# Substitutions in a minibinder against a Streptomyces DUF2690 protein

The target was a DUF2690 domain-containing protein from Streptomyces.

Target sequence: MNPARVLKSLAAGAALTAAALAVPTATAAAAPADCSYSSVTRSNVELYGHVGYVELMYSSGCHSTEAHFHVDSSFLANHSGWNVTLWVGNGRKSDSNSQSVVVTTPYPNNTSYADYWSAPIGIYGQPTEQFVAGVTWTYNACHGEWGSGWHDYTNGYNYGDGGAYNYSQGCHG

Starting binder sequence: MKKVTKEEFKEGLWNVSQETGVPMFVLKRRLKNKGLLDKITTLEDNKEILEKLKEEVEEEKKK

Predicted starting complex, target first:
């Protein structure tokens, strides 16, 4: 079904770990599902000057992806009390496929956390294997939406164009 | 000739996003998939298309 995806998942996560244990029996036989996430692609979030970054995360053990948004300590030192929603979008930038699958995770209560995560979404069985992470943000008069850039799990390619809709208004200071 | 600006389109899309809870990227993708993204050339087209988009999204969420 997904030999290229399985190969890439093994190469992305298992190859680094399994290089010393390259005997397939040890890793395949013993390991429970592992939802440890690693960064795939990220973009700096420049909504209100430099805020931090938003990134697409991947777990080879769970075959899933999620969004992560980090607010830099320098921003946190001078700002607090924003509303964000994290999301993971599916779809291909150039594909005629009309479907998009979105997982959203709202943080609406004037938060000041350094890190935000979406709920994860499985990459198998989706209309495409191209995903993007993003954040929708409001803070004082500033609002907008910023994304990580697209990643294609079938071939490991990162599109550098910020496939999310990067938009800000009221953020000039 | 009232061509819609990029900023006016983005602002309209943001408003629909906030009213529906759907991220701007998803809304833009729906317009592209319906062949409507290229038809937004005037302020009047922008208003009509975005209002229809909002109605469709809201109806889908309620059902």
């Amino acid at each position: 079904m997904n030999p290229a995806r399985v190969l890439k998942s093994l190469a992305a996560g298992a190859a680094l770990t399994a290089a010393a244990l390259a005997v397939p029996t040890a890793t395949a036989a013993a390991a429970p599902a592992d939802c440890s996430y690693s960064s795939v692609t990220r973009s700096n979030v420049e909504l209100y000057g430099h805020v931090g970054y938003v990134e697409l995360m991947y777990s080879s053990g769970c075959h899933s992806t999620e969004a992560h948004f980090h607010v830099d300590s320098s921003f946190l030192a001078n700002h607090s009390g924003w509303n964000v929603t994290l999301w993971v979008g599916n779809g291909r930038k150039s594909d005629s496929n009309s479907q998009s699958v979105v997982v959203t995770t709202p943080y609406p209560n004037n938060t000041s956390y350094a890190d935000y995560w979406s709920a994860p979404i499985g990459i198998y069985g989706q209309p495409t294997e191209q995903f993007v992470a993003g954040v929708t943000w409001t803070y004082n008069a500033c609002h907008g939406e910023w994304g990580s850039g697209w990643h294609d799990y079938t071939n490991g390619y990162n599109y550098g164009d910020g496939g999310a809709y990067n938009y800000s208004q009221g953020c000039h200071g | 000739m009232k061509k819609v600006t990029k900023e006016e389109f983005k602002e309209g899309l943001w408003n629909v996003s906030q009213e529906t809870g759907v991220p701007m990227f998803v809304l833009k993708r729906r317009l592209k998939n319906k062949g409507l993204l290229d038809k937004i050339t005037t302020l009047e087209d922008n208003k009509e298309i975005l209002e229809k988009l909002k109605e469709e999204v809201e109806e889908e969420k309620k059902k």

All structures and outcomes described here were computed, and none was measured.

## p.Lys28Gly

Binder Lys28, in helix 2, lay against target Tyr165. In the p.Lys28Gly mutant, the predicted interaction with the target was greatly strengthened, and this design became the parent, the basis for further substitutions.

The binder shifted, and the Gly28 backbone hydrogen-bonded to target Tyr165. Binder Lys10 also gained a hydrogen bond to the backbone of target Asn166. Removing the side chain probably let the helix backbone approach the tyrosine.

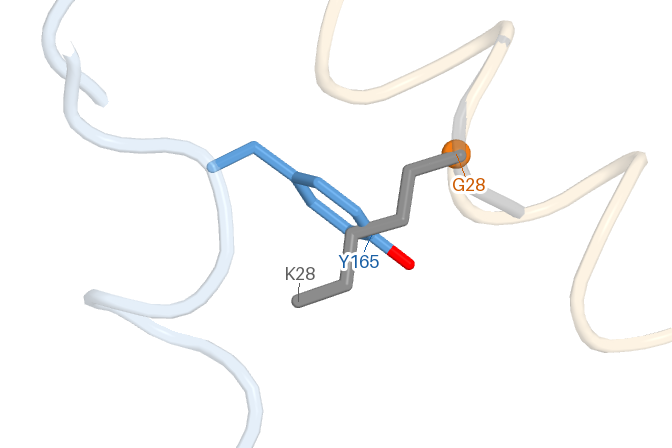
The p.Lys28Gly site, with the old binder overlaid on the new pose, the old side chain in gray, the new residue in orange and target Tyr165 in blue. Each close-up shows one of several predicted models, with close polar atoms joined by dashes; some don't hold up in repeat predictions, and the text doesn't count them.

## p.Pro23Asp, p.Val26Arg and p.Glu60Val

Binder Pro23, in the loop before helix 2, touched target Trp87 and Val102, and binder Val26 touched target Val102 and Trp150. Glu60, in helix 3, had no steady partner. Put simply, these substitutions were predicted to make the binder stick far less tightly, and the parent was kept.

No reliable complex emerged. Placing charges against a hydrophobic patch was a plausible cause.

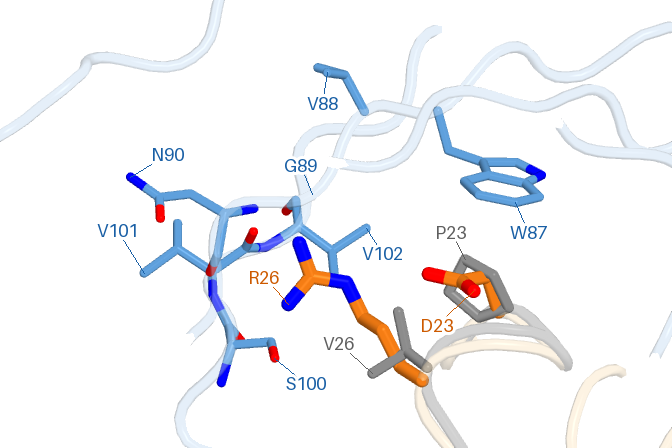
The p.Val26Arg and p.Pro23Asp sites, overlaid on the parent's pose near target Trp87 and Val102.

## p.Arg29Met and p.Lys34Asn

In helix 2 of the parent, Arg29 formed a salt bridge with target Asp161, hydrogen-bonded to Gln130 and leaned on Trp150. Binder Lys34 touched target Ser96. For this mutant, predicted affinity rose relative to the parent, and both substitutions were carried forward.

Met29 lay against target Arg92 and Trp150, while binder Asn34 only grazed target Asn97. An uncharged chain may have suited a site beside an arginine and a tryptophan, although neither substitution was tested alone.

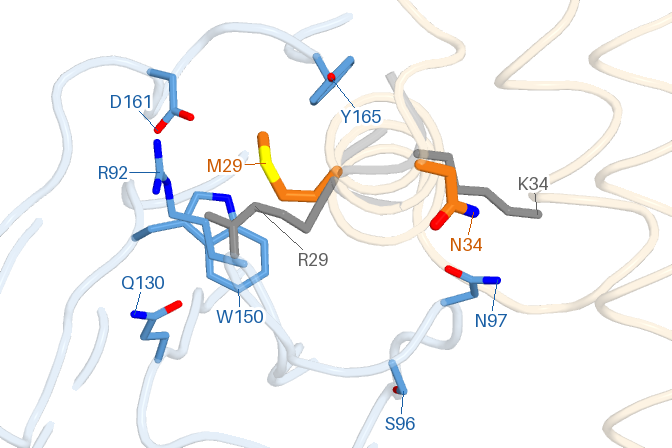
The p.Arg29Met and p.Lys34Asn sites with target Arg92, Ser96, Asn97, Trp150 and Asp161.

## p.Lys10Phe and p.Asn33Gln

Binder Lys10, in helix 1, rested on target Tyr165 and Tyr167 and hydrogen-bonded to the Asn166 backbone. Asn33, in helix 2, bonded to the backbone of target Arg92. In the modelled complex, the pair was a strongly affinity-reducing change and was dropped.

Phe10 still touched the tyrosines, but the hydrogen bonds disappeared, and Gln33 merely brushed target Arg92 and Ser94. Glutamine's extra methylene may have misplaced its amide, though the two effects could not be separated.

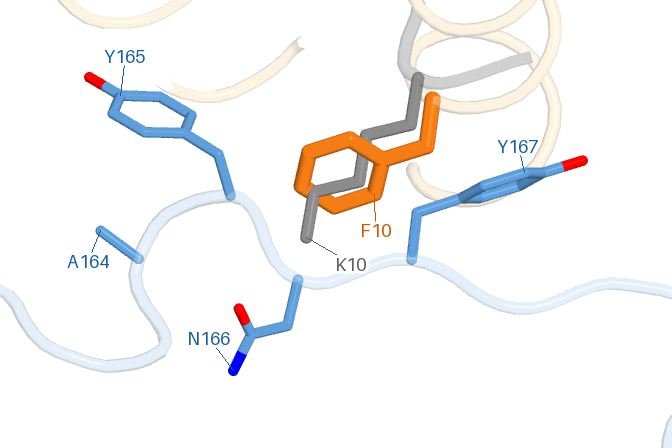
The p.Lys10Phe site with target Tyr165, Asn166 and Tyr167.

## p.Lys10Tyr, p.Pro23Phe and p.Asn33Gln

Binder Lys10 and Asn33 were replaced again, along with Pro23, which now touched target Trp87 and Val101. With these substitutions, the binder was predicted to rank far below the parent, which stayed.

The mutant could not be placed with confidence. Losing proline's rigidity may have added to the cost of altering the hydrogen-bonding residues.

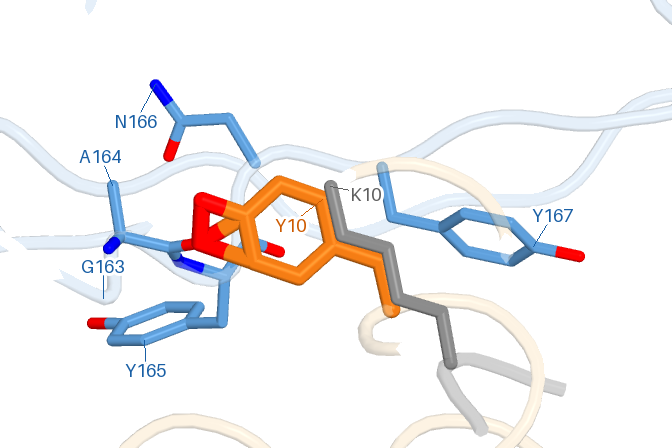
The p.Lys10Tyr site with target Tyr165, Asn166 and Tyr167.

## p.Lys10Glu, p.Val22Leu and p.Arg30His

Binder Lys10 lay on target Tyr165 and Tyr167, loop residue Val22 had no steady partner, and Arg30 in helix 2 touched target Gln99. The substitutions appeared highly detrimental to predicted binding and were discarded.

The binder moved. Glu10 retained only target Tyr167, and neither Leu22 nor His30 held a contact. Glutamate probably offered the aromatic rings too little nonpolar surface, and it could not donate lysine's hydrogen bond.

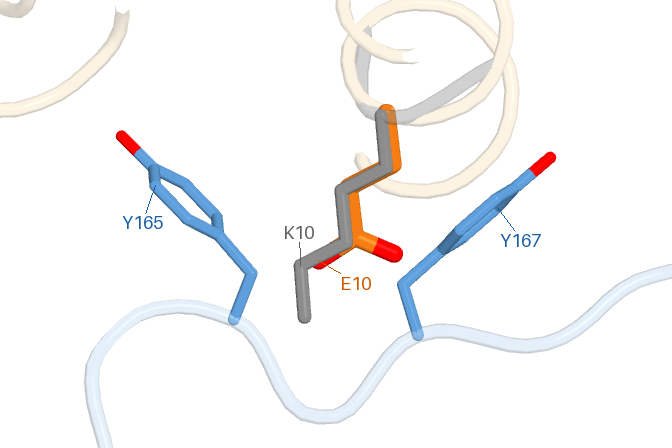
The p.Lys10Glu site with target Tyr165 and Tyr167, the old binder overlaid on the new pose.

## p.Met24Asn, p.Met29Ser and p.Glu60Gln

Binder Met24, in helix 2, touched target Glu145 and Tyr167, and its backbone hydrogen-bonded to Glu145. Binder Met29 met target Arg92 and Trp150, while Glu60 was free. In this mutant, the modelled interaction was greatly weakened, so the parent remained.

New hydrogen bonds ran from Asn24 to target Tyr165, from Ser29 to target Trp150 and Asp161, and from Gln60 to target Asp95. However, the methionines' contacts with Tyr167 and Arg92 were lost, as was the backbone bond from binder Phe25 to target Glu145. Polar groups must shed water to pair, so the new bonds probably repaid little of that loss.

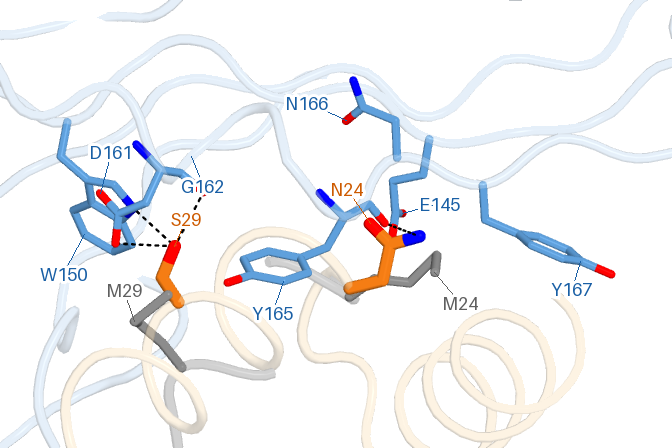
The p.Met29Ser and p.Met24Asn sites with target Glu145, Trp150, Asp161 and Tyr165.

## p.Trp14Phe and p.Met24Ala

Binder Trp14, in helix 1, covered target Thr136, His143, Gly144 and Tyr167, sharing the tyrosine with binder Met24. Put simply, the pair was expected to make the binder stick much less tightly, and it was not kept.

There was no dependable pose to inspect. Shrinking both side chains probably removed too much buried surface.

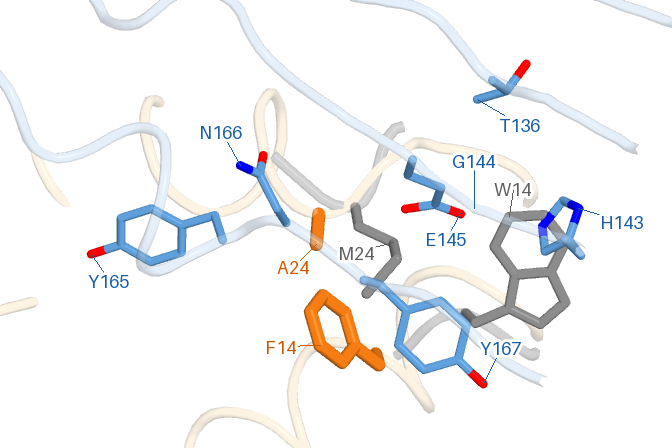
The p.Trp14Phe and p.Met24Ala sites with target Thr136, His143, Glu145 and Tyr167.

## p.Leu13Lys and p.Met24Arg

Binder Leu13, in helix 1, touched target Tyr165, and binder Met24 touched target Glu145 and Tyr167. For this mutant, computed affinity fell steeply, leaving the parent in place.

Its position on the target was uncertain. Although arginine can pair with glutamate, burying charges beside the tyrosines may have cost more than any such pairing could return.

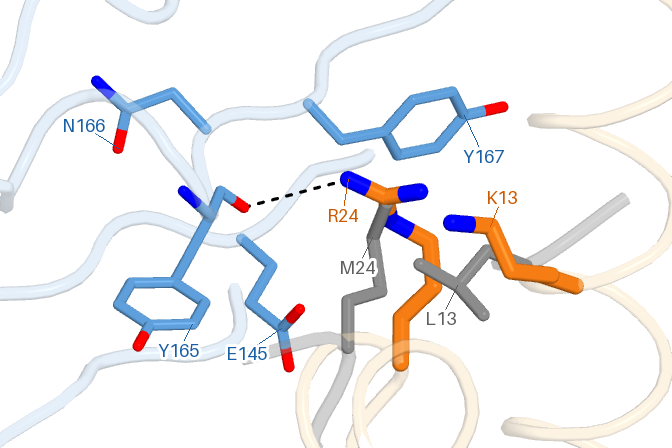
The p.Met24Arg and p.Leu13Lys sites with target Glu145, Tyr165 and Tyr167.

## p.Arg30Gln, p.Asn33Tyr and p.Asn34His

These helix 2 residues faced a target loop: Arg30 touched its Gln99, Asn33 bonded to its Arg92 backbone, and Asn34 skimmed its Asn97. In the predicted complex, the set was an affinity-reducing change and was dropped.

The binder shifted, with Gln30 hydrogen-bonding to target Ser100, Tyr33 lying on target Lys93 and Ser94, and His34 finding no steady partner. These contacts may not have made up for the lost bond to Arg92.

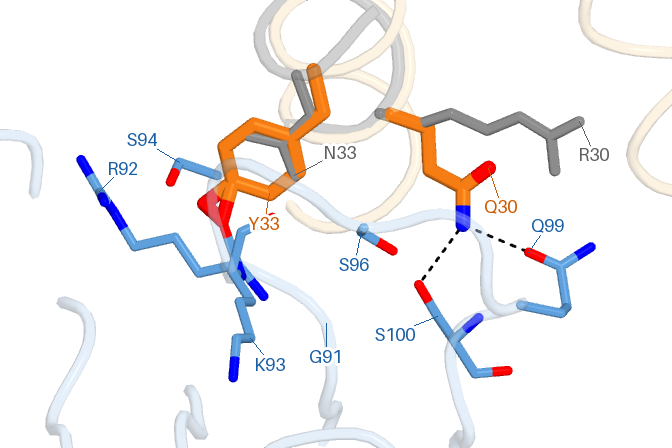
The p.Asn33Tyr and p.Arg30Gln sites with target Arg92, Lys93, Ser94, Gln99 and Ser100.

## p.Leu13Glu and p.Asn34Ser

Binder Leu13 rested against target Tyr165, whereas binder Asn34 scarcely reached target Asn97. With this pair, the binder was predicted to rank far below the parent, which was retained.

Glu13 hydrogen-bonded to Tyr165, and Ser34 grazed target Ser96. Binder Phe25 moved from target Glu145, Trp146 and Gly147 toward Trp150. Trading a nonpolar contact for a charge seemed the likelier cause, since position 34 was marginal before and after.

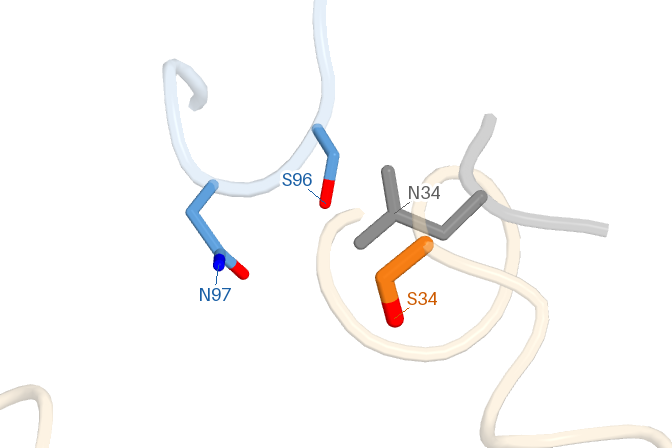
The p.Asn34Ser site with target Ser96 and Asn97.

## p.Gly28Ala

The backbone of binder Gly28 hydrogen-bonded to target Tyr165. On its own, p.Gly28Ala appeared severely detrimental to modelled binding, and glycine stayed.

Ala28 touched the tyrosine, but the hydrogen bond vanished, and binder Leu13 lost its contact with the same residue. Like the original lysine, even a methyl group apparently kept the backbone away from Tyr165.

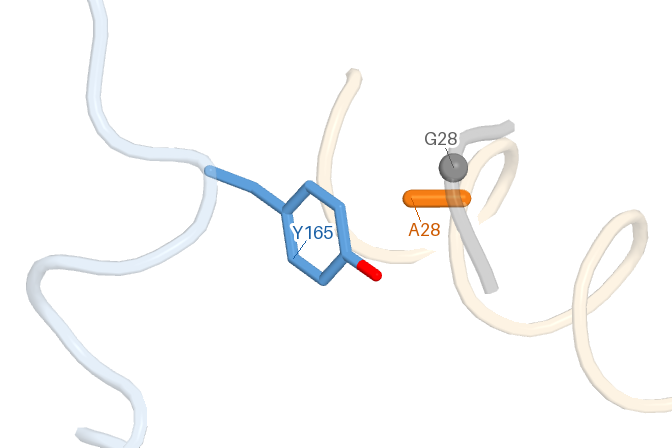
The p.Gly28Ala site with target Tyr165.

## p.Leu13Ile, p.Leu37Ile and p.Glu60Trp

Binder Leu13 touched target Tyr165, which the binder's loop residue Leu37 only brushed. Glu60 had no lasting contact. In this mutant, the predicted interaction was greatly weakened, and the parent was kept.

The isoleucines preserved the leucines' contacts. Trp60 reached target Gln99 and Ser100, while binder Val26 and Arg30 lost Gln99. The tryptophan may have competed with helix 2 for that loop, but the contacts did not clearly explain so large a loss.

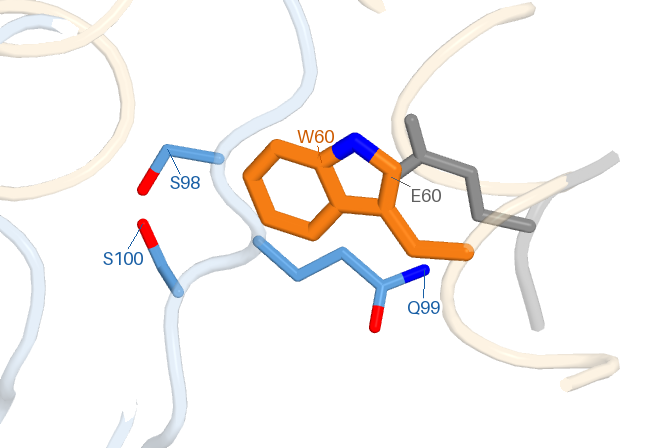
The p.Glu60Trp site with target Ser98, Gln99 and Ser100.

## p.Glu11Pro and p.Pro23Asp

Binder Glu11, in helix 1, lightly touched target Tyr167 and Gln169, and binder Pro23 sat on target Trp87 and Val101. Put simply, the pair was predicted to make the binder stick far less tightly, and it was discarded.

No trustworthy arrangement was found. Proline may have disrupted helix 1, and aspartate again placed a charge at a nonpolar site.

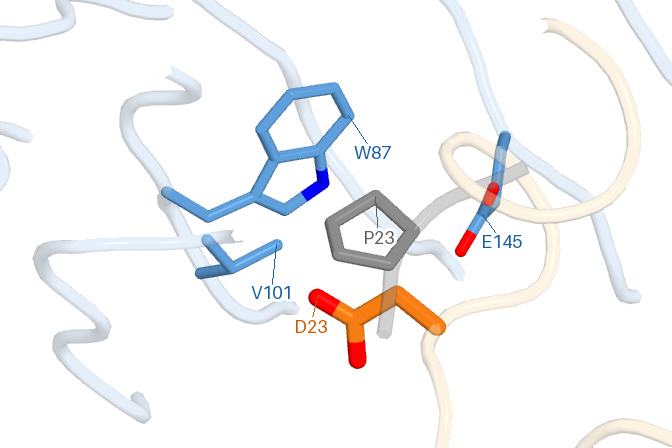
The p.Pro23Asp site with target Trp87, Val101 and Glu145.

## p.Arg30Lys and p.Glu60Arg

Binder Arg30 lay against target Gln99, while binder Glu60 had no steady partner. For this mutant, predicted affinity fell relative to the parent, which stayed.

Lys30 kept the Gln99 contact and added a hydrogen bond through its own backbone. Arg60 bonded to the backbone of target Ser96 and Asn97. These added contacts left the decline unexplained.

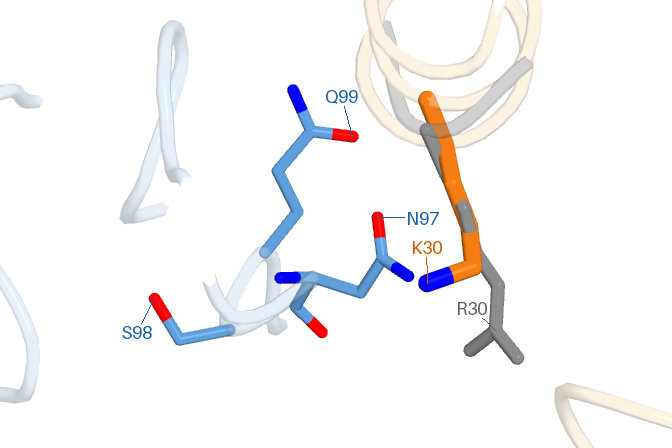
The p.Arg30Lys site with target Asn97, Ser98 and Gln99.

## p.Lys10Phe, p.Phe25Met and p.Val26Phe

Binder Lys10 engaged target Tyr165, Asn166 and Tyr167. In helix 2, Phe25 spread over a target surface including Trp87, Glu145, Trp146 and Tyr165, while Val26 touched target Gln99 and Ser100. In the modelled complex, the set was an affinity-enhancing change, and this mutant became the parent.

Phe26 settled against target Trp87, Gly89, Asn90, Val102, Val132 and Trp150. Met25 met target Trp87, Val132, Trp150 and Gly162 and kept the backbone bond to Glu145. Phe10 retained the tyrosines but lost the bond to Asn166. A flexible methionine beside an aromatic ring probably filled the hydrophobic patch better. No substitution was isolated, however, and p.Lys10Phe had also occurred in a much poorer mutant.

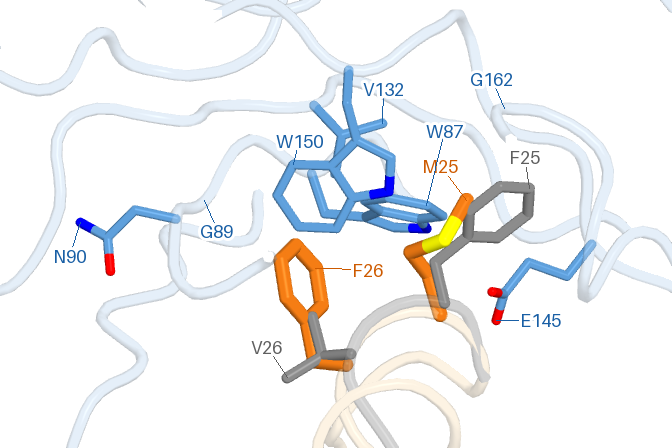
The p.Phe25Met and p.Val26Phe sites with target Trp87, Val132, Glu145 and Trp150.

## p.Met24Pro and p.Glu56Asn

Binder Met24 still touched target Glu145 and Tyr167, with its backbone bonded to Glu145. Glu56, in helix 3, made no steady contact. With this pair, the binder was expected to rank below the parent, which was kept.

The pose changed, and Pro24 touched Glu145 but lost the hydrogen bond and Tyr167. Asn56 remained free. Proline lacks a backbone amide hydrogen, which probably explained the missing bond.

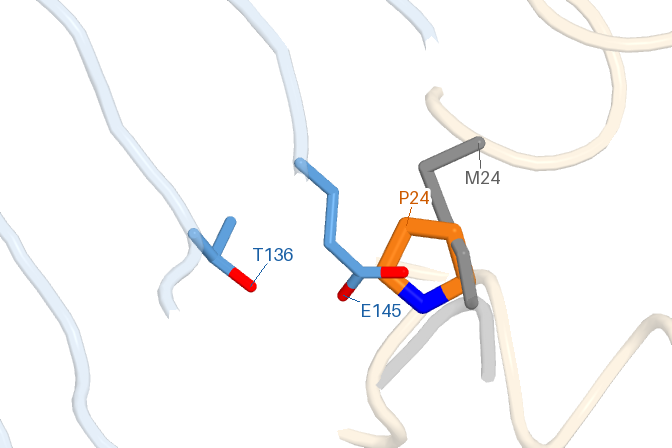
The p.Met24Pro site with target Thr136 and Glu145, the old binder overlaid on the new pose.

## p.Phe26Thr and p.Gly28Arg

Binder Phe26 covered the patch around target Trp87 and Trp150, and binder Gly28 hydrogen-bonded to target Tyr165. The substitutions appeared highly detrimental to predicted binding and were not retained.

No convincing complex formed in the prediction. Threonine probably left the patch underfilled, while arginine added bulk where even alanine had been disfavored.

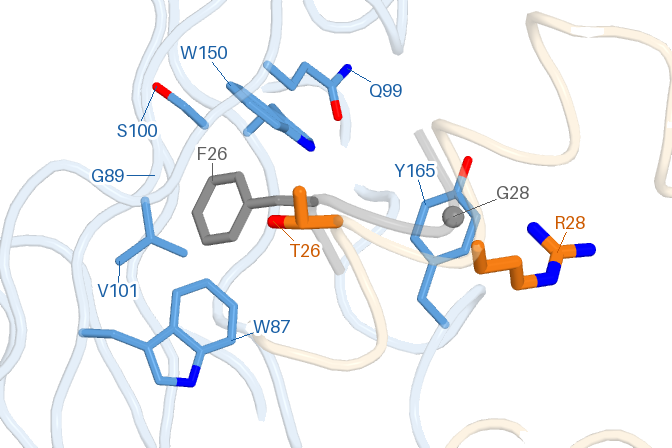
The p.Phe26Thr and p.Gly28Arg sites with target Trp87, Trp150 and Tyr165.

## The best design

The best design carried p.Lys10Phe, p.Phe25Met, p.Val26Phe, p.Lys28Gly, p.Arg29Met and p.Lys34Asn. It was predicted to bind far better than the starting design, with a confidently modelled interface.

Final binder sequence: MKKVTKEEFFEGLWNVSQETGVPMMFLGMRLKNNGLLDKITTLEDNKEILEKLKEEVEEEKKK

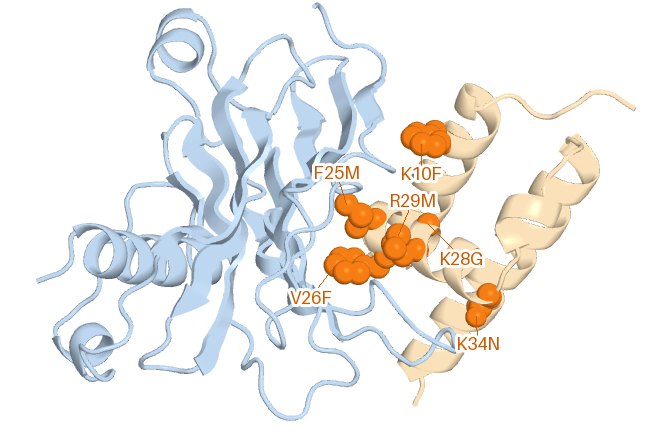
The whole final complex, with the target in pale blue, the binder in pale orange and the side chains that differ from the start as orange spheres.

## What the predictions favored against this target

The clearest preference was for glycine at binder position 28, the only site tested by single substitutions, where the backbone bonded to target Tyr165. Nearby, the predictions favored large side chains with nonpolar surface: binder Phe10, Leu13, Trp14 and Met24 together covered target Tyr165 and Tyr167, although phenylalanine's advantage over lysine at position 10 was not established.

The patch formed by target Trp87, Val102, Val132 and Trp150 was best served by binder Pro23, Met25, an aromatic Phe26 and Met29. The best design also retained hydrogen bonds from the backbones of binder residues 24 and 25 to target Glu145, and from the short amide of binder Asn33 to the target backbone at Gly91 and Arg92.

The predictions argued against a side chain at binder position 28. Less directly, because the substitutions came in groups, they disfavored charges at 13, 23, 24 and 26, glutamate at 10, smaller residues at 14, 24, 26 and 29, new prolines in the helices, and replacement of Pro23 or Asn33. Extra hydrogen bonds did not rescue mutants that gave up nonpolar packing, and no mutant that reached the target from position 60 improved on its parent.